# Shaping a minibinder against a NUDIX domain-containing protein

The target is a NUDIX domain-containing protein from a Bacteroidota bacterium.

Target sequence: MTMQSTLTQQQIRPIALCIFRKGASILVAEGYDPYKQEAYYRPPGGSMAFGEYSWETVRREIREELGEEIKNLTFLGPAEYVFQHEGEAGHEIVFIFEGELANKKAYQAETLEGSGAASGSFRAVWKPIADFRRKKARLYPEGLLDYLA

Starting binder: DEALMERFQRSMKRLQPLVEAMGRGDPAAEAEFQALIGEIAGDPELYAVAKEELSRRIEELKEKALGLAYLIARAVLKFIYKELKRANQ

The two are predicted to dock like this:
Amino acid sequence: MTMQSTLTQQQIRPIALCIFRKGASILVAEGYDPYKQEAYYRPPGGSMAFGEYSWETVRREIREELGEEIKNLTFLGPAEYVFQHEGEAGHEIVFIFEGELANKKAYQAETLEGSGAASGSFRAVWKPIADFRRKKARLYPEGLLDYLA
Amino acid sequence: DEALMERFQRSMKRLQPLVEAMGRGDPAAEAEFQALIGEIAGDPELYAVAKEELSRRIEELKEKALGLAYLIARAVLKFIYKELKRANQ
Repeated sequence: MTMQSTLTQQQIRPIALCIFRKGASILVAEGYDPYKQEAYYRPPGGSMAFGEYSWETVRREIREELGEEIKNLTFLGPAEYVFQHEGEAGHEIVFIFEGELANKKAYQAETLEGSGAASGSFRAVWKPIADFRRKKARLYPEGLLDYLA
Repeated sequence: DEALMERFQRSMKRLQPLVEAMGRGDPAAEAEFQALIGEIAGDPELYAVAKEELSRRIEELKEKALGLAYLIARAVLKFIYKELKRANQ
């Protein structure tokens, strides 16, 4: 009996995200949860495809989502995120990188337009890290802040 | 119908960002959202395509991905679907 075909739809999702810094701000994708009626923020990136190393995932997702290339990509470490959302369970293991956008003009814009498979278009914004530490904005995963100290 | 599907797709590209802008408290986004919802709900053929396609996408996201970004994307689609049904009544 296969565990994945009949009884379980719960999976651990490997995710890779990249932190881009601009002064005391980081680049985050902006989303809205209409049931909780709140914004949430997450660095750009996405799900690892089968056969990808996490650094490959990050480069691919940044190209796909933002049309950008990364310089000086460095692995910072993992985070885990286990959650419930509207009765649905979620479990992510997140590989956290940092890097620099090769296109310096991206640092001059207040927002960048992106595209993602699940959400279509989205806004990426430079947001002060302090907004997350003060709980003025929700950063996901929350363990991400440990890499920003 | 390919033409109806394309109209639906264009409407969805507009509706999804409006949900986010409404969450930020933009009253112009609320008005534009309701106008687009009314346009779809008031066109029986477009409404039927929207209802079928939203139902399919909501179910696909439930089955394909359980990460937070996908669950929230699914929640946005469910919100739009509920608003369409309300406006169609």

All structures, and all judgments of whether binding rises, falls or holds, are computed rather than measured.

## Helices 1 and 4 beside target Y32 and P34

Round 1 tests V19I in binder helix 1, where valine rests against target Y32. The variant shows a predicted affinity loss. It cannot be placed reliably on the target, so the cost of one extra carbon goes unexplained.

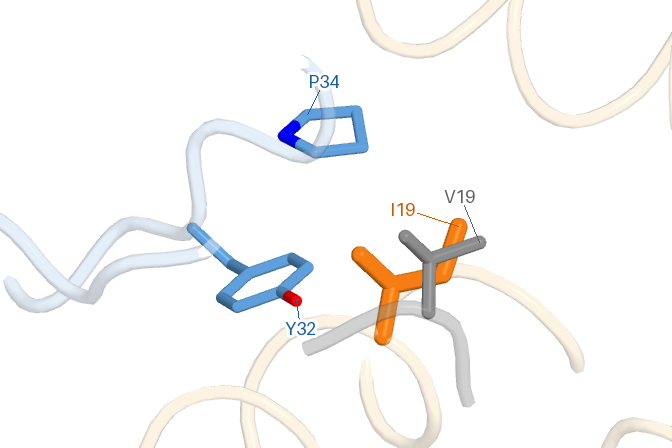
V19I near target Y32 and P34, with the old side chain gray, the new one orange and target residues blue. Here and below, any dashes link polar atoms that lie close in one sampled model; the text follows the consensus of the predictions, so the two can differ.

Round 2 tests G23D/A73V. G23 grazes target Y32, and A73 lies against target A118. The modelled interaction suffers, and no dependable complex emerges. Both substitutions add bulk, so crowding is one possible cause.

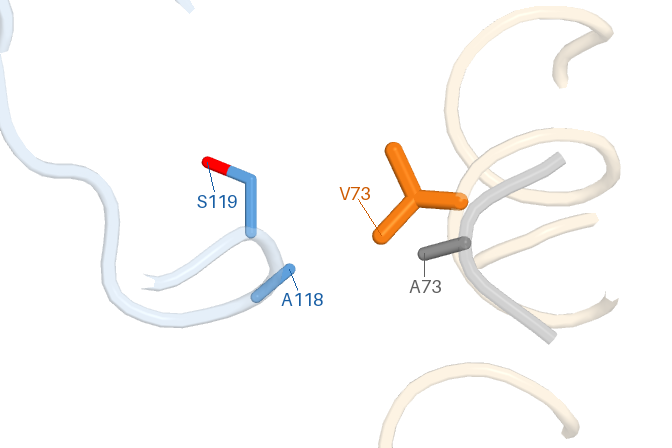
A73V near target A118 and S119.

Round 3 tests E20K/L68F/I72P/V76T. On the target, Y32 meets binder E20; Y81, F83 and Y140 meet L68; D33, Y40 and H85 meet I72; and P34 meets V76. Carrying these substitutions, the binder is expected to attach less firmly. Its placement is uncertain. Proline may disrupt helix 4, although its effect is not isolated.

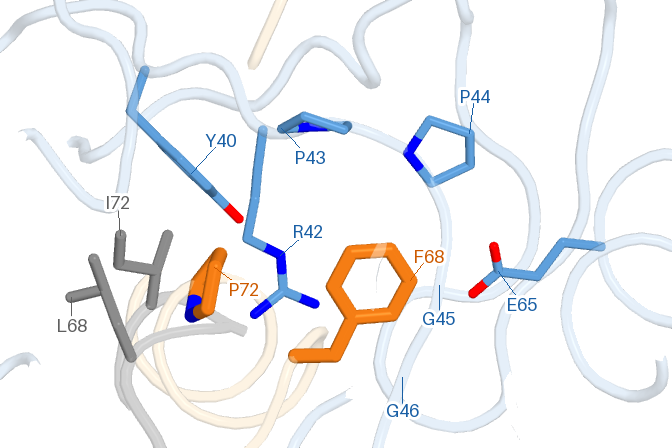
L68F/I72P overlaid on the incumbent's pose, near target Y40 and R42.

Round 4 tests V19A/G23Y/A69G/A75L. V19 and G23 face target Y32, A69 skims target Y40, R42 and E92, and A75 touches target P34. Predicted binding is weaker than that of the incumbent, still the starting design. Without a trustworthy structure, contacts cannot explain why.

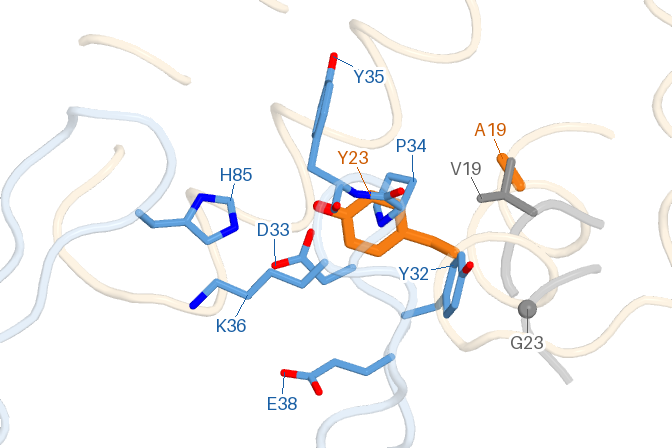
G23Y/V19A overlaid on the incumbent's pose, near target Y32, P34 and E38.

Round 5 tests A65Y/A75F, replacing alanines that brush target R13 and rest on target P34, respectively. The result is a predicted affinity loss. No clear binding mode appears; the aromatic rings may need more room than these sites offer.

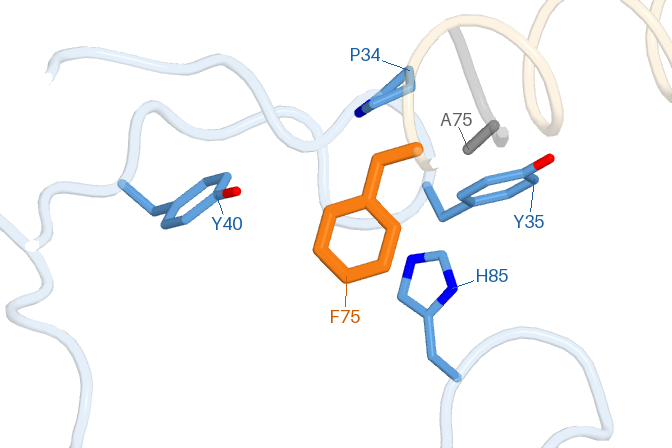
A75F near target P34 and Y35.

Round 6 tests Q16R/L68I/L71S/I72K. Q16 skims target S119, while L68, L71 and I72 cover a largely aromatic target patch including Y40, F83 and H85. The computed interaction suffers, with no settled placement. Putting serine and lysine there plausibly sacrifices hydrophobic packing.

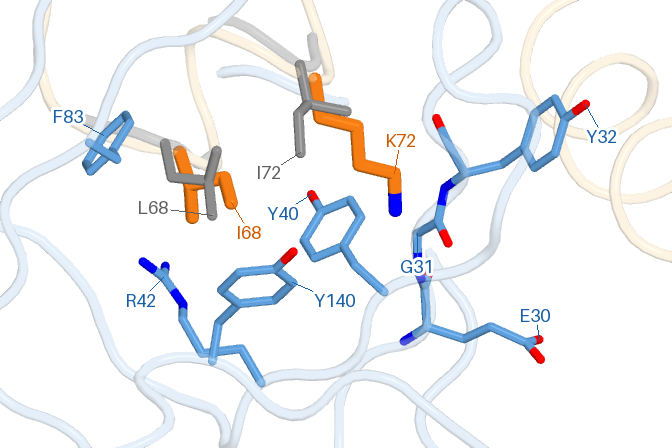
L68I/I72K overlaid on the incumbent's pose, near target Y40, F83 and Y140.

## The loop before helix 4 and its flanks

Round 7 tests E20T/K64Q/L66N/F79L. E20 touches target Y32, K64 makes a backbone hydrogen bond to target R13, L66 sits loosely near target Q11, R13 and H91, and F79 meets target P34. With these substitutions, the binder is predicted to attach more firmly, and it becomes the incumbent.

N66 hydrogen-bonds to target R13 and the Q11 backbone, and its own backbone pairs with that of target H91. T20 spreads over target E30, G31 and Y32, while Q64 and L79 keep their predecessors' contacts. Elsewhere, binder R57 bonds to the target's A117 backbone, and A73 eases off target A118. Asparagine seems to satisfy polar groups that leucine cannot, but no single substitution can be credited.

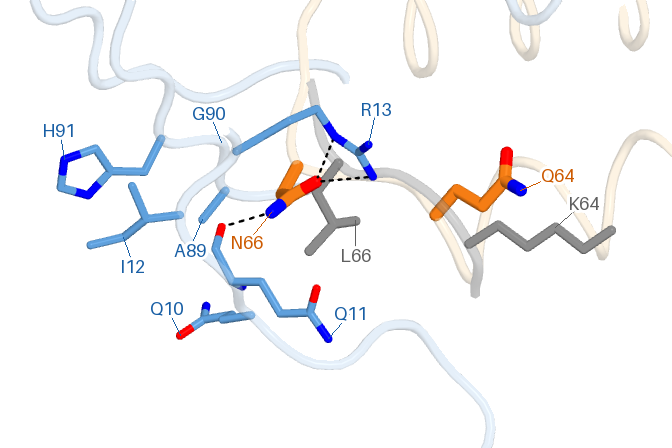
L66N/K64Q near target Q11, R13 and H91.

Round 8 tests K62R, at a helix 3 lysine that scarcely reaches target E88. Modelled binding is on par with that of the incumbent, which is retained. Arginine finds no lasting partner and preserves the charge, which probably explains the tie.

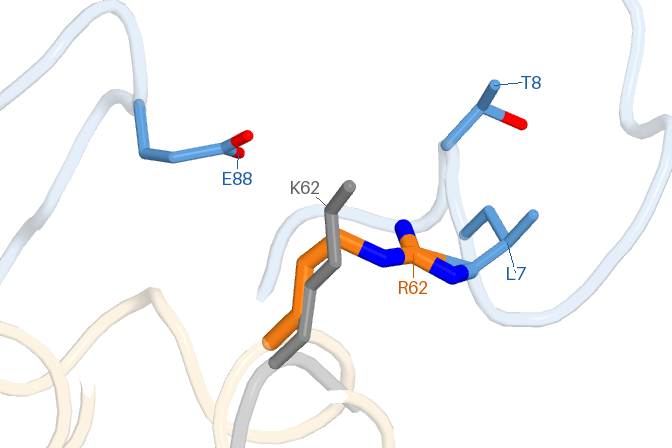
K62R near target L7, T8 and E88.

Round 9 tests R57L/G67T/L68H/A75M. R57 bonds to target A117, G67 grazes target R13, F83 and E92, L68 occupies the aromatic patch, and A75 meets target P34. The predicted affinity loss is large, and the complex is poorly defined. Removing the arginine, constraining the loop or making position 68 polar could each contribute.

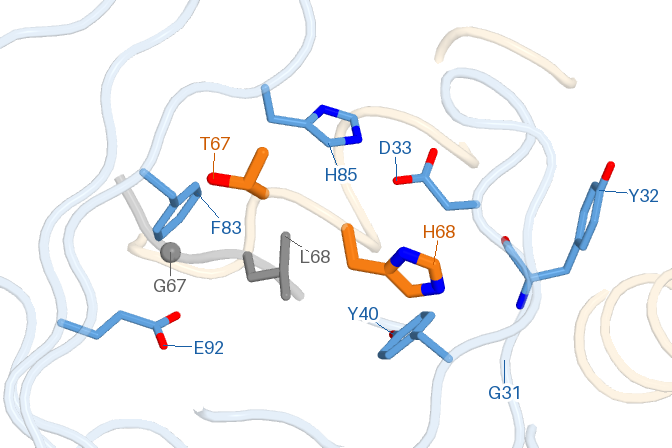
L68H/G67T overlaid on the incumbent's pose, near target Y40, F83 and E92.

Round 10 tests L68Q alone. The leucine nestles against target Y81, F83 and Y140, and its backbone bonds to target E92. The predicted interaction suffers. Glutamine keeps those contacts and adds a hydrogen bond to Y81; binder Y70 gains one to target S47, while Q64 loses its bond to target R13. Burying an amide strips away its water, a cost that the new bonds apparently fail to repay.

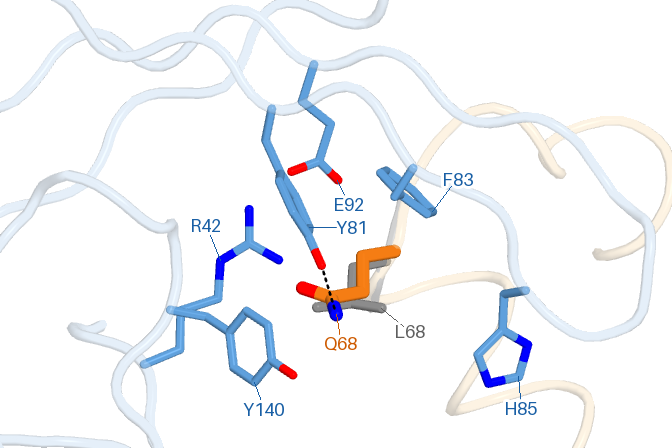
L68Q near target Y81, F83 and Y140.

Round 11 tests L61Y/N66Y/K78Q/L79M. L61 has no stable partner, N66 holds the loop's hydrogen bonds, K78 forms a salt bridge with target E86, and L79 touches target P34. This binder is expected to attach far less firmly. Its position is unresolved, but losing the asparagine's bonds and the lysine's charge may matter.

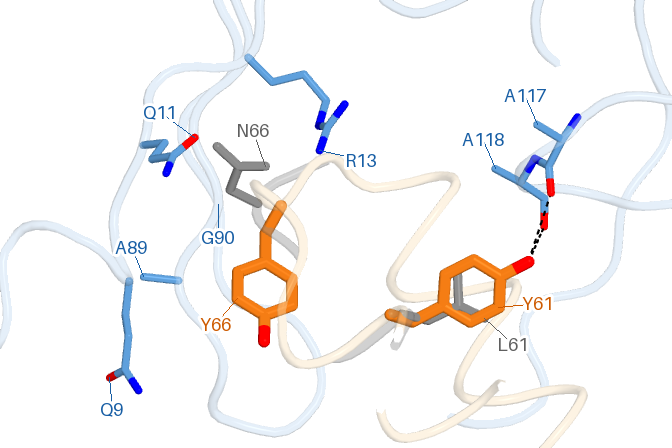
N66Y/L61Y near target Q11, R13 and A118.

Round 12 tests K13R/T20S/L68A/A73I. K13 skims target S121, T20 covers target E30 through Y32, L68 fills the aromatic patch, and A73 brushes target A118 and S119. Computed binding is far weaker than the incumbent's. No reliable complex results, though alanine would plausibly leave the patch underfilled.

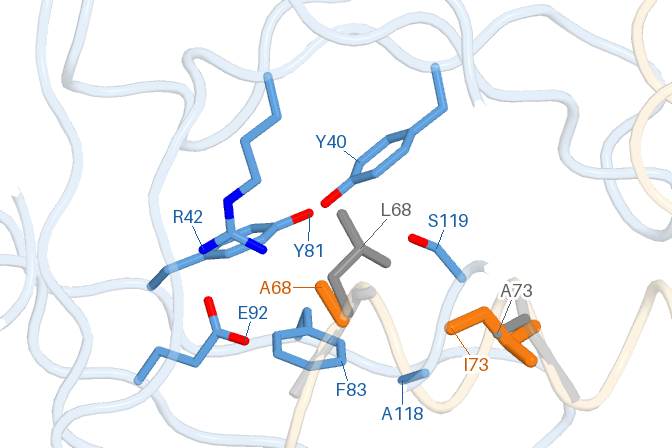
L68A/A73I near target Y81, F83 and A118.

Round 13 tests K62Y, again at the lysine grazing target E88. The variant gives a predicted affinity loss. Tyrosine reaches target T8, but binder N66 loses its hydrogen bond to target R13, suggesting that a peripheral contact comes at the loop's expense.

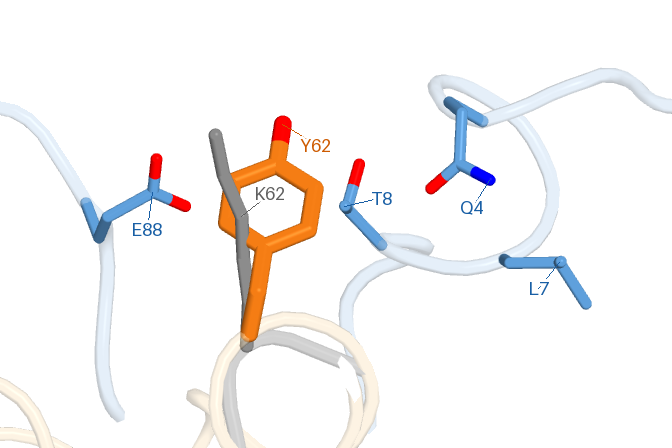
K62Y near target L7, T8 and E88.

## Helix 4 and the surface around target Y40

Round 14 tests I72M, where isoleucine lies against target D33 and Y40. The modelled interaction benefits, and the substitution is carried forward. Methionine keeps both partners and also reaches target Y35 and H85, probably because its longer, unbranched chain can thread between rings.

Elsewhere, binder V19 meets target Y32, L68 meets target R42, and G23 forms a backbone hydrogen bond with target A39. T20 releases target Y32, and K78 releases target E86.

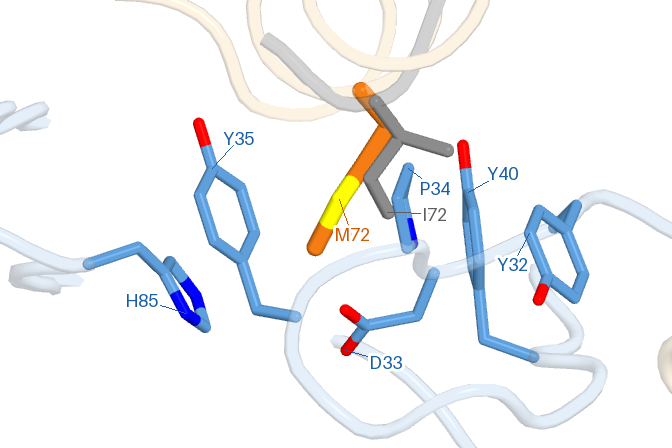
I72M near target D33, Y35, Y40 and H85.

Round 15 tests L79Y, at a leucine that now only brushes target Y32. Carrying it, the binder is predicted to attach far less firmly. Tyrosine rests on target P34, but binder L71 and M72 both leave target Y35, and G23 loses its bond to target A39. The ring may shift how the binder sits.

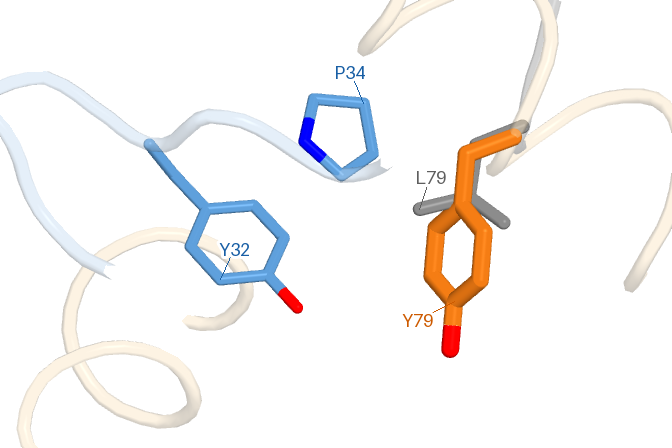
L79Y near target Y32 and P34.

Round 16 tests R24E/Y70F/M72F/A73R. R24 forms a salt bridge with target E30 near the like-charged target R123. Y70 touches target R13 and A118, M72 spans the site around target Y40, and A73 meets target A118 and S119. Predicted binding is far weaker than the incumbent's.

New contacts do form: E24 bonds to target Y41 and K127, F72 adds target P34 and Y140, and R73 bonds to the target's S119 backbone. However, F70 lacks the R13 contact, and binder G23, R57 and Q64 all lose their hydrogen bonds. Accommodating the new side chains may displace the wider interface.

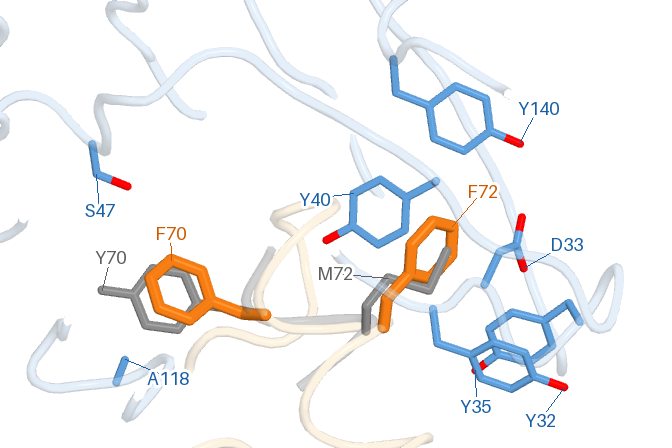
M72F/Y70F near target Y35, Y40, A118 and Y140.

Round 17 tests L68F/A69D. L68 contacts target Y40, R42, Y81, F83 and Y140, while A69 only skims target Y40, R42, E92 and A118. The variant shows a predicted affinity gain and becomes the incumbent.

F68 keeps the leucine's partners, and D69 adds a hydrogen bond to target Y40 and a salt bridge to target R42. A ring among rings and a carboxylate beside arginine are both plausible contributors, but their effects are not separated. L68F also appears in round 3, a reminder that a group's outcome need not apply to each member.

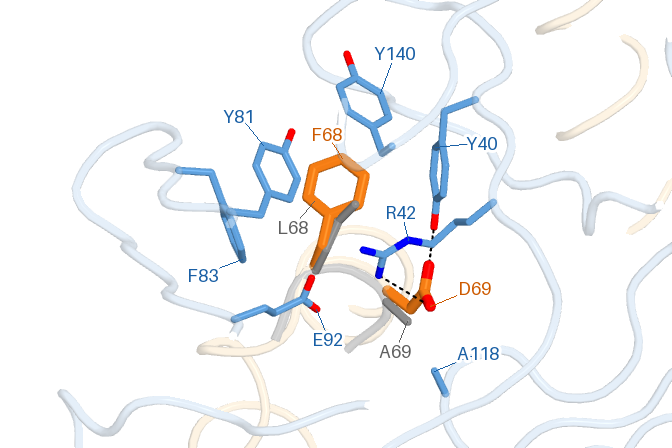
L68F/A69D near target Y40, R42, Y81 and F83.

## The edges of the interface

Round 18 tests G23S/R57E/N66Q/L79N. G23 bonds to target A39, R57 to target A117, and N66 to target Q11, R13 and H91; L79 grazes target Y32. The computed interaction suffers greatly.

S23 touches target Y32 and E38 but loses the backbone bond, E57 has no steady partner, and N79 only skims target P34. Q66 gains target Q9 and Q10 but leaves R13, and binder Q64 and Y70 lose their R13 contacts too. These combined losses probably outweigh the additions.

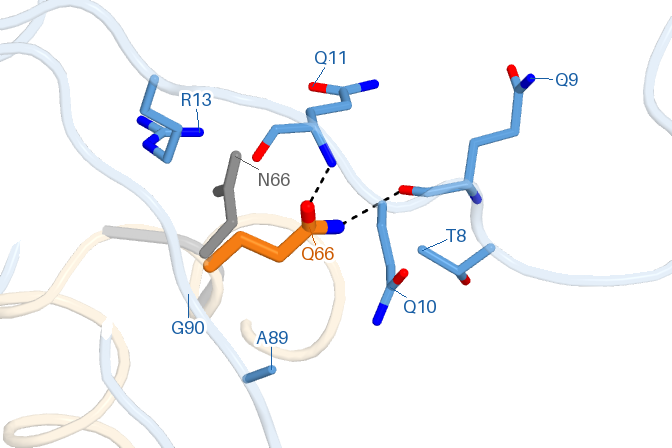
N66Q near target Q9, Q11 and R13.

## The whole interface

The best design carries E20T/K64Q/L66N/L68F/A69D/I72M/F79L, from rounds 7, 14 and 17. Its modelled interface is well defined, and its predicted binding is far stronger than the starting design's.

Final binder: DEALMERFQRSMKRLQPLVTAMGRGDPAAEAEFQALIGEIAGDPELYAVAKEELSRRIEELKEQANGFDYLMARAVLKLIYKELKRANQ

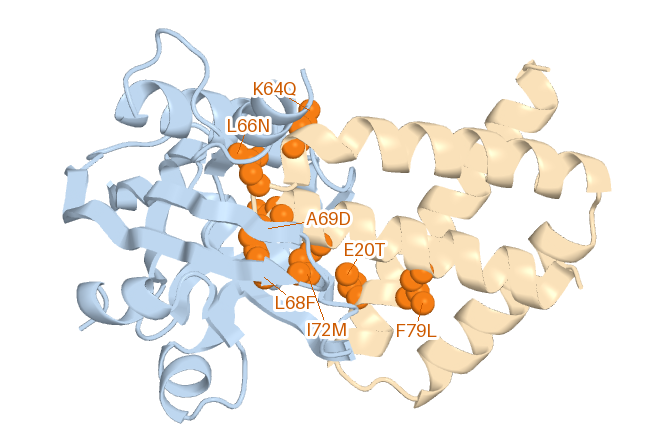
The final complex, with the target pale blue, the binder pale orange and side chains differing from the start as orange spheres.

The predictions favor a hydrophobic face on binder helix 4: phenylalanine or leucine at 68 against target Y81, F83 and Y140, leucine at 71, and flexible methionine at 72 reaching target Y35 and H85. Alongside F68, they favor aspartate at 69, facing target Y40 and R42.

Around this center, the favored design holds polar contacts: binder N66 with target Q11, R13 and H91, R57 with target A117, R24 with target E30, and the G23 backbone with target A39. Support for these comes mostly from grouped substitutions.

Single substitutions argue against glutamine at binder position 68, isoleucine at 19, and tyrosine at 62 or 79. Larger residues at 23, 73 and 75 fare poorly too, though they are tested only in combination. Above all, the predictions disfavor gaining a local contact at the expense of established hydrogen bonds.